Interviewer: The target is IscU from Coxiella, with this sequence: MQYSKEVLHYFFENVHAGELDKDDPHVRYGEIATSTEGHLFRLYLRCQNDIITEAKFQAYGSVVATAACEYVCRWAEGKTFDEANHLDSDQIQKALNLSSLQVHAALLIERLWKKTLCF

The starting minibinder is: MSRIKRRIKRAAEIAKRLAAGRSEEARRAFERVIRVARASDDEEEIEQAAADVLEENPELFHDAFVELARQ

Here is the predicted structure of the unmutated complex.
């Protein structure tokens, strides 16, 4: 598969891989799994005073979805919840320069994002 | 060596170690990525090749990035 330079950047400059303590009351946790491919993605957001202060993810799936997780983590750190609510798959698609064949990964990570923010 | 090339090589080295005893095919695939990363100056070619191997072995590569982030 042909990956954009942006996808490769976020995939290989992956500095938010990891986890936070989901039992910490300041940590929001979300996960999503795909039944057809058996892929699994987890997202952790540490939040204080309505600001996302730290983001981590675990990704067991496609290269594009993994890159999307890293992009979202970088973008979200320092954001308020009001700002964070604006994230959608179109933003992910543009940031990663995705082809039409890769759009499903952006939609998947948008769903994960919304679950983690509890909207 | 560029920052990306170093990161790919380090991640592939960790993934190769994690593959040992679990999948000889995966171990050999990551060894090939390491050799390409040492031999080539074309960063995009290295990145595309590594991404293809990692797409086939996502658990090993994710575990490698988690370990790399701890360092």
């Amino acid at each position: 598969m042909q990956y954009s330079k942006e996808v490769l950047h976020y995939f290989f400059e992956n500095v938010h891989a990891g986890e936070l303590d989901k039992d910490d009351p300041h940590v929001r946790y979300g996960e999503i799994a795909t039944s057809t491919e058996g892929h699994l993605f987890r997202l952790y957001l540490r939040c204080q005073n309505d600001i996302i202060t730290e983001a981590k993810f675990q990704a067991y799936g496609s290269v594009v979805a993994t890159a999307a997780c890293e992009y979202v983590c970088r973008w979200a750190e320092g954001k308020t919840f009001d700002e964070a609510n604006h994230l959608d798959s179109d933003q992910i698609q543009k940031a990663l320069n995705l082809s039409s064949l890769q759009v499903h990964a952006a939609l998947l990570i948008e769903r994960l994002w919304k679950k983690t923010l509890c909207f | 060596m560029s920052r990306i090339k170093r990161r790919i090589k380090r991640a592939a080295e960790i993934a190769k170690r994690l593959a040992a005893g679990r999948s000889e095919e995966a171990r050999r695939a990551f060894e090939r990525v390491i050799r390409v990363a040492r031999a080539s100056d074309d960063e995009e070619e290295i990145e595309q090749a590594a991404a293809d191997v990692l797409e086939e072995n996502p658990e090993l590569f994710h575990d490698a990035f988690v370990e790399l982030a701890r360092q």

All structures and binding outcomes here are predictions from modeled complexes, not measurements.

In which direction does the first edit, E55L, push predicted binding?

Designer: Downward. Glu55, in the binder's third helix, rests against the target's Ser62 and Val63 and hydrogen-bonds to the Val63 backbone. Leucine's side chain cannot make that bond, which may be why the complex no longer models reliably.

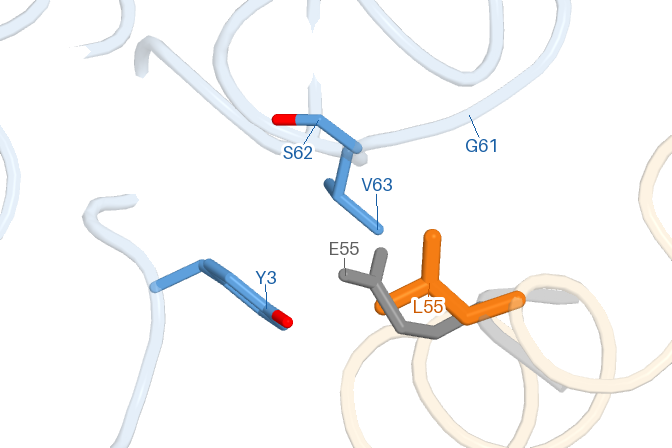
E55L near the target's Ser62 and Val63, with the old side chain gray, the new one orange and target residues blue. In every panel, a dashed line is a polar contact in that particular model; the discussion ignores those that don't recur across predictions.

Interviewer: Does D63Y give better predicted affinity than the parent sequence?

Designer: No, about equal. Asp63, in the binder's fourth helix, only grazes the target's Tyr60, and tyrosine finds no lasting partner. Binder Arg7 loses its backbone bonds to the target while binder Gln48 gains contact with target Gln2. The parent stays.

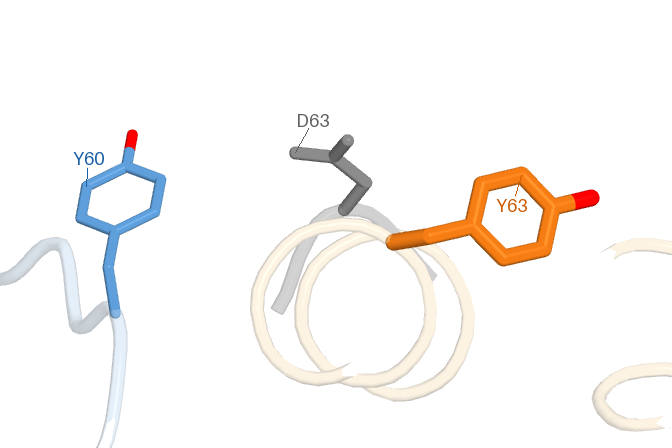
D63Y beside the target's Tyr60.

Interviewer: What is the expected affinity change for F65Y?

Designer: An increase, so it becomes the parent sequence. The contacts don't explain why: Phe65, in the binder's fourth helix, lies against the target's Phe12 and Asn14, whereas tyrosine merely brushes Asn14.

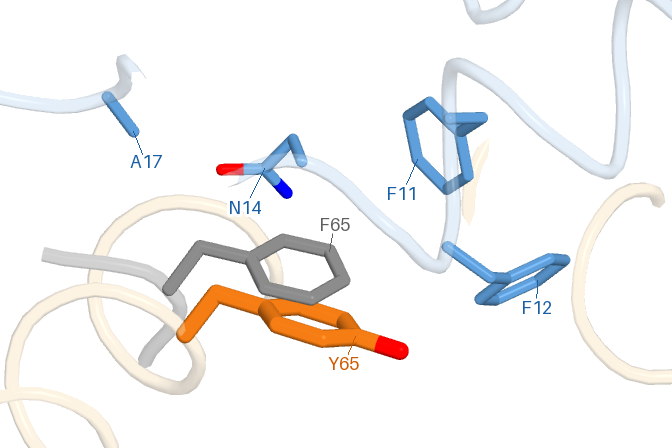
F65Y with the target's Phe11, Phe12, Asn14 and Ala17.

Interviewer: Should E55K count as a predicted gain of binding?

Designer: No, it is a large predicted loss, with no dependable docked arrangement. In this parent, binder Glu55 hydrogen-bonds to the target's Tyr3 as well as the Val63 backbone. Lysine is polar, but its side chain donates hydrogen bonds, and this spot probably needs an acceptor.

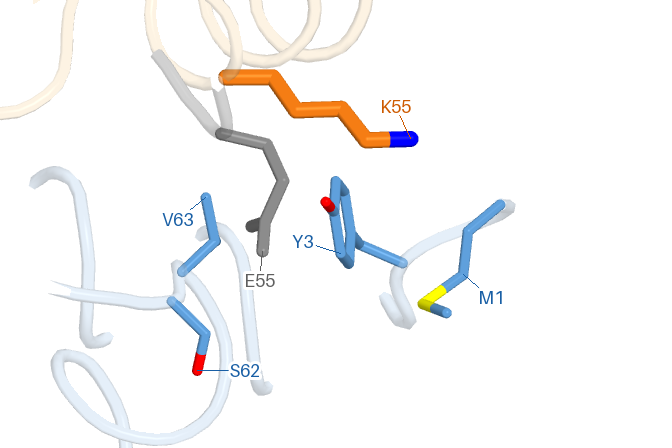
E55K with the target's Met1, Tyr3, Ser62 and Val63.

Interviewer: What would you expect from D52V?

Designer: Much weaker binding, likely, and the binder's placement becomes uncertain. Asp52, in its third helix, hardly reaches the target's Tyr3, so direct contact accounts for little. Perhaps a short, acidic side chain suits the surroundings of the target's N-terminus.

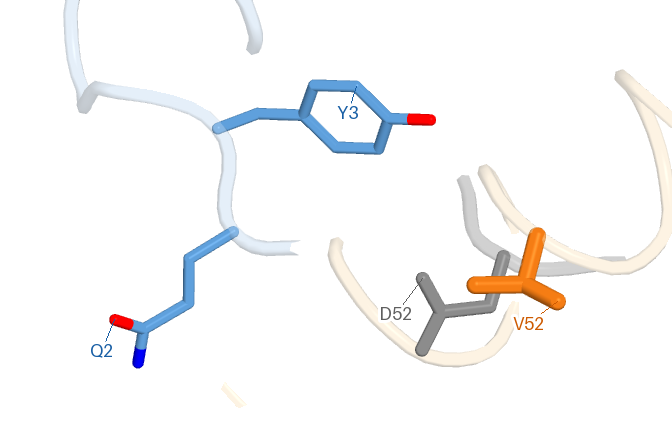
D52V near the target's Gln2 and Tyr3.

Interviewer: Which way does Q48I move predicted binding?

Designer: Down, with no trustworthy model of the complex. Gln48, also in the binder's third helix, touches the target's Tyr3 and Leu8 and hydrogen-bonds to the Tyr3 backbone. Isoleucine offers nonpolar surface but lacks the amide that presumably secures this loop.

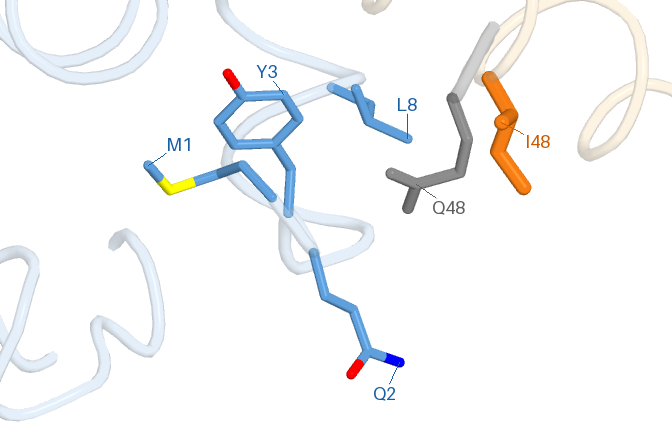
Q48I with the target's Met1, Gln2, Tyr3 and Leu8.

Interviewer: Does R7E improve on the parent's modeled affinity?

Designer: No, it is far poorer, and the binder finds no convincing position. Arg7, in its first helix, hydrogen-bonds to the backbone of target Phe12 and lies alongside Glu13. Glutamate removes the donor and would bring negative charge near an acidic residue, both plausible costs.

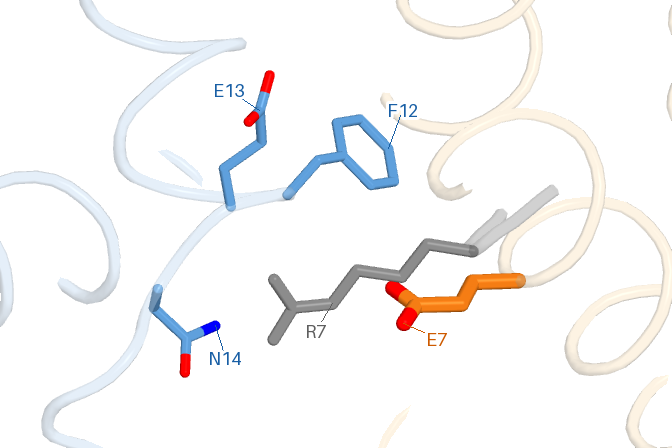
R7E with the target's Phe12, Glu13 and Asn14.

Interviewer: What affinity change is expected for E55V?

Designer: A decrease, again without a reliable complex. Valine cannot reproduce binder Glu55's bonds to the target's Tyr3 and Val63. Since leucine and lysine also fare badly, the carboxylate seems to be what matters.

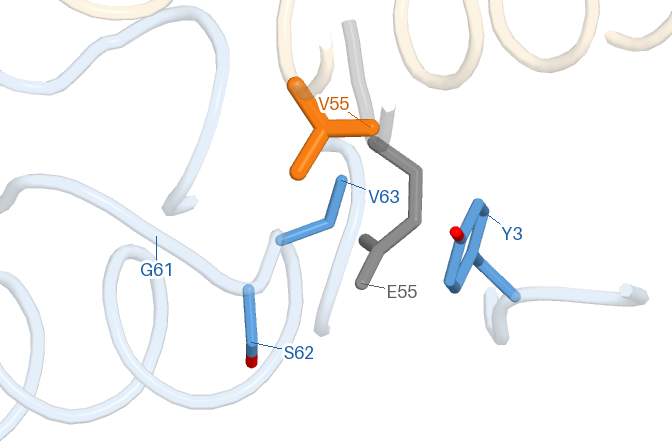
E55V with the target's Tyr3, Gly61, Ser62 and Val63.

Interviewer: Is D52Q predicted to gain binding?

Designer: No, it is predicted to lose binding. Glutamine gives up binder Asp52's faint contact with target Tyr3, although binder Tyr65 picks up a bond to the backbone of target Phe12. Valine and glutamine both remove a negative charge, a possible common cause that the contacts don't establish.

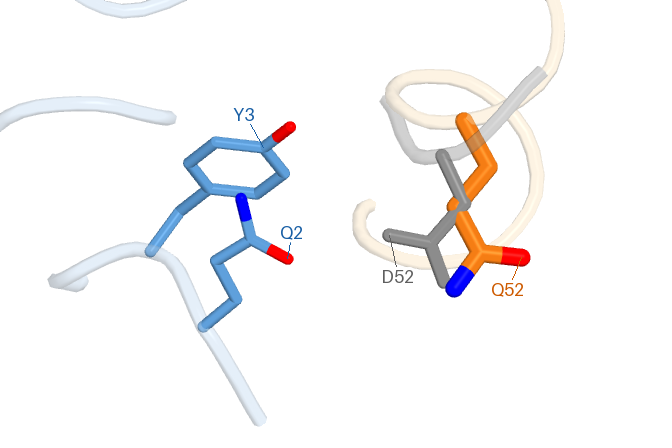
D52Q near the target's Gln2 and Tyr3.

Interviewer: What would you expect if L54F were applied?

Designer: Stronger binding, probably, and the edit is carried forward. In this parent, Leu54 in the binder's third helix touches only the target's Phe11. Phenylalanine reaches both Phe11 and Phe12, suggesting that a broad ring fits this aromatic pair better. Binder Ile4 also meets Phe12, and binder His62 and Tyr65 gain hydrogen bonds to target Tyr60 and the Phe12 backbone, respectively.

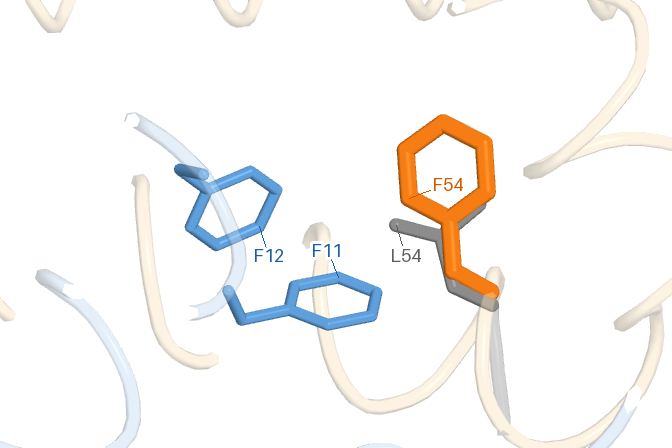
L54F with the target's Phe11 and Phe12.

Interviewer: In which direction does R7L push computed binding?

Designer: Downward. Binder Arg7's bond to the backbone of target Phe12 disappears, and leucine makes no consistent contact. The binder shifts, gaining contacts with the target's Lys5, Gly61 and Ser62, but its Ile4 and Ile8 come away from Phe12. Together with R7E, this suggests that arginine holds the first helix in place.

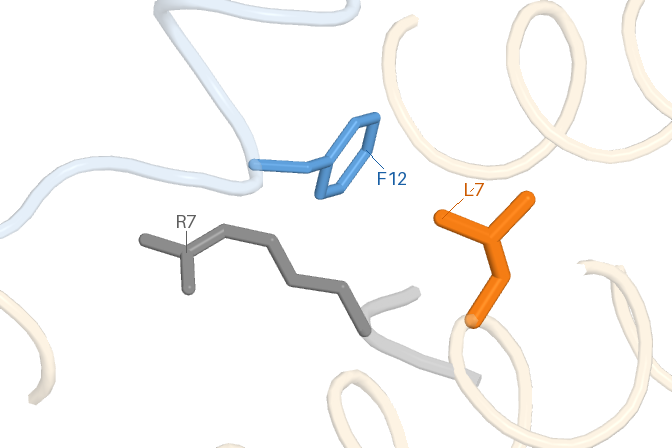
R7L near the target's Phe12, with the old binder laid onto the new pose.

Interviewer: Does I4F give better predicted affinity than the parent sequence?

Designer: No, poorer. At this position in the binder's first helix, isoleucine and phenylalanine both touch the target's Phe12 and Glu13. However, binder Arg3 loses its salt bridge to Glu13, and binder Gln48 and Ala51 lose packing against target Tyr3 and Val63, respectively. The ring may be too bulky for the binder to seat properly.

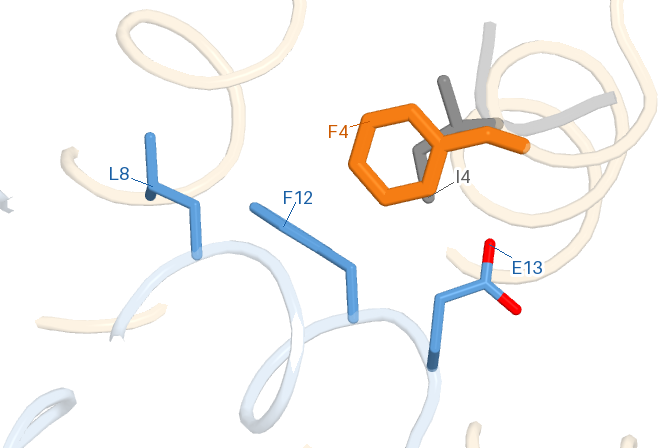
I4F with the target's Leu8, Phe12 and Glu13.

Interviewer: What is the expected affinity change for A11L?

Designer: A large increase, making this the new parent sequence. Ala11, in the binder's first helix, has no stable contact, while leucine extends to the target's Phe12 and probably fills a nonpolar gap beside the ring. Binder Asp52 also gains a bond to the backbone of target Met1, though binder Ile4 and Pro58 let go of target Phe12 and Tyr60, respectively.

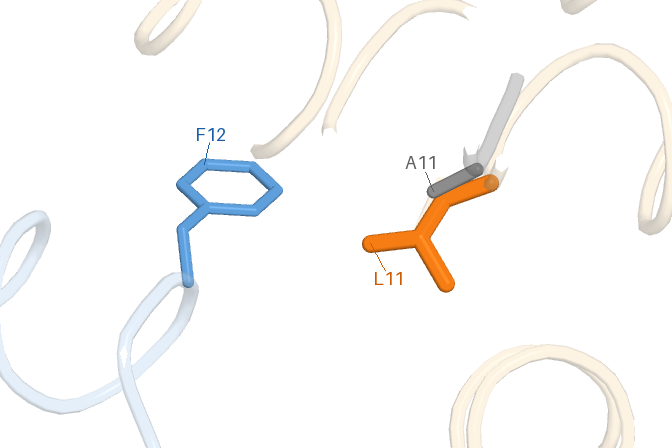
A11L beside the target's Phe12.

Interviewer: Should F61E count as a predicted gain of binding?

Designer: Yes, a predicted gain, and it is kept. Phe61, in the binder's fourth helix, touches the target's Phe11 and Thr66. Glutamate preserves those contacts, reaches Ala59 and hydrogen-bonds to Thr66. The likely advantage is that its carbon stem can still pack while its tip pairs with a hydroxyl.

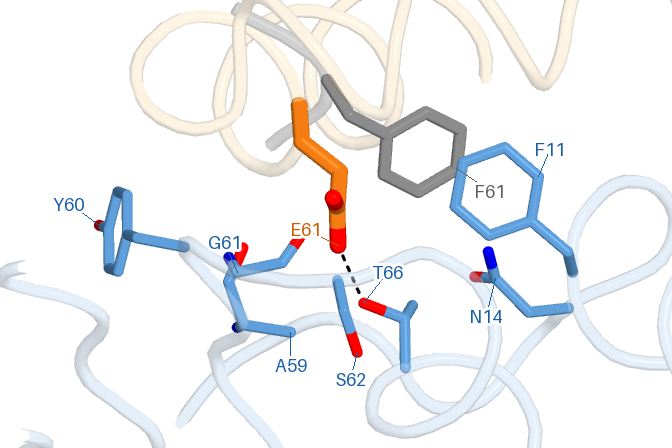
F61E among target residues including Phe11, Ala59 and Thr66.

Interviewer: What would you expect from the reversal F54L?

Designer: Much weaker binding, most likely. Leucine still touches the target's Phe11 and Phe12, but binder Glu61 loses packing against target Ala59 and Thr66, and binder His62 trades contact with target Ala17 for a bond to Tyr60. I infer that the larger ring both fills the space and helps position the fourth helix.

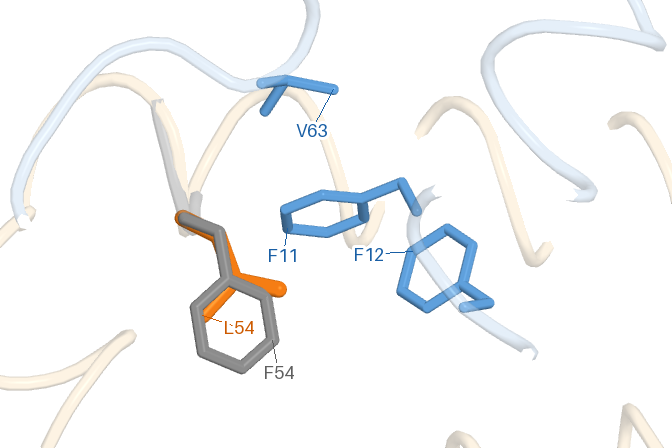
F54L with the target's Phe11, Phe12 and Val63.

Interviewer: Which way does I4Y move predicted binding?

Designer: Sharply down. Binder Ile4 now touches only the target's Glu13. Tyrosine adds Phe12, yet binder Glu61 loses contact with target Ala59. Those changes hardly explain so large a drop, but both aromatic replacements point to limited room here.

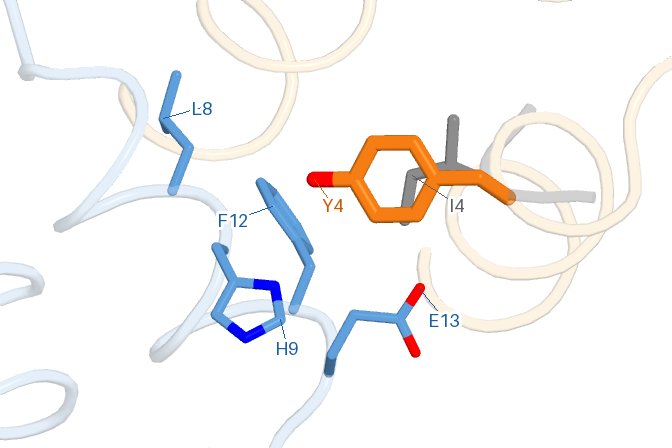
I4Y with the target's Leu8, His9, Phe12 and Glu13.

Interviewer: Does Y65F improve on the parent's modeled affinity?

Designer: Yes, it does, and it joins the parent sequence. Binder Tyr65 by now touches the target's Phe11 and Asn14 and bonds to the Phe11 backbone. Phenylalanine gives up that bond but adds contact with Phe12. This undoes an earlier favorable step, so the preference probably depends on the intervening edits at binder positions 11, 54 and 61, though none can be singled out.

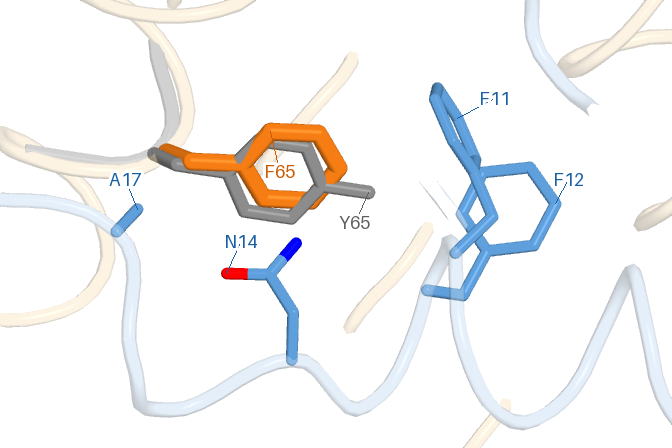
Y65F with the target's Phe11, Phe12, Asn14 and Ala17.

Interviewer: What affinity change is expected for E44L?

Designer: None to speak of, so the parent stays. Glu44, in the binder's third helix, skims the target's Tyr3 and Leu8, and leucine skims only Leu8. The position seems too peripheral for added hydrophobicity to help.

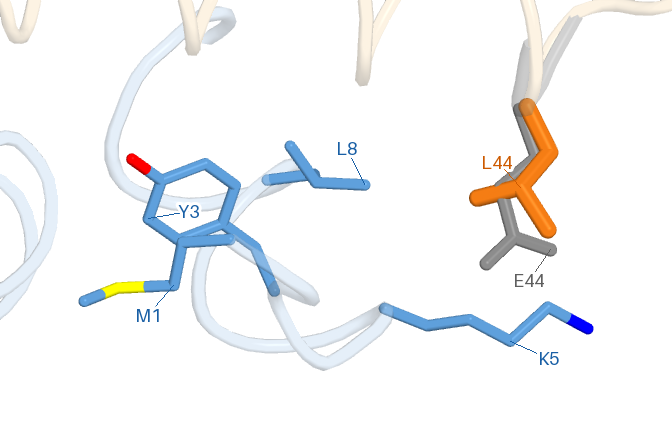
E44L with the target's Met1, Tyr3, Lys5 and Leu8.

Interviewer: Which design comes out best overall?

Designer: The one carrying A11L+L54F+F61E, with binder position 65 back at phenylalanine. It is predicted to bind far better than the starting design, and its interface is modeled with confidence.

Its sequence is: MSRIKRRIKRLAEIAKRLAAGRSEEARRAFERVIRVARASDDEEEIEQAAADVFEENPELEHDAFVELARQ

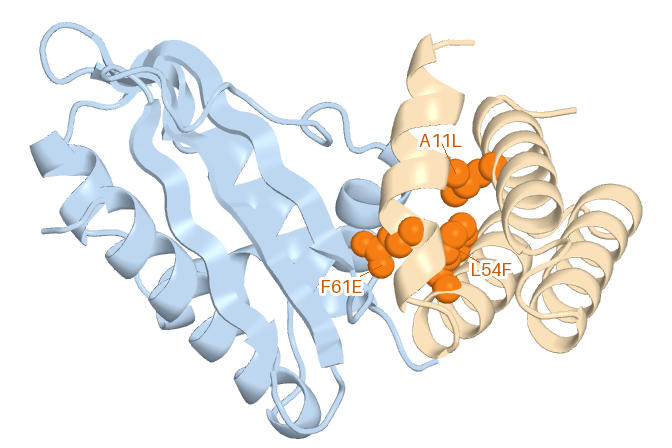
The final complex, with the target pale blue, the binder pale orange and side chains that differ from the start as orange spheres.

Interviewer: What does this target want from a binder?

Designer: The predictions favor a close-fitting nonpolar cover for the target's helical Phe11 and Phe12. The binder supplies it with leucine at 11, phenylalanine at 54 and, in this setting, phenylalanine at 65, supported by Ile8, Ala50 and Ala51.

Around that core, they favor specific polar partners. Binder Arg7 bonds to the backbone of target Phe12 and Asn14, and binder Arg3 pairs with target Glu13. Binder Gln48 holds the backbone of target Tyr3, binder Glu55 bonds to target Tyr3 and the Val63 backbone, and binder Glu61 bonds to target Thr66. Aspartate is preferred at binder position 52, for less certain reasons.

The changes to avoid are aromatic rings at binder position 4, shrinking 54 to leucine, nonpolar replacements at 7, 48, 52 or 55, and charge reversals at 7 or 55. The edits at peripheral positions 44 and 63 make little predicted difference. Extra bulk appears useful where it fills space beside the target's two phenylalanines without displacing the surrounding hydrogen bonds.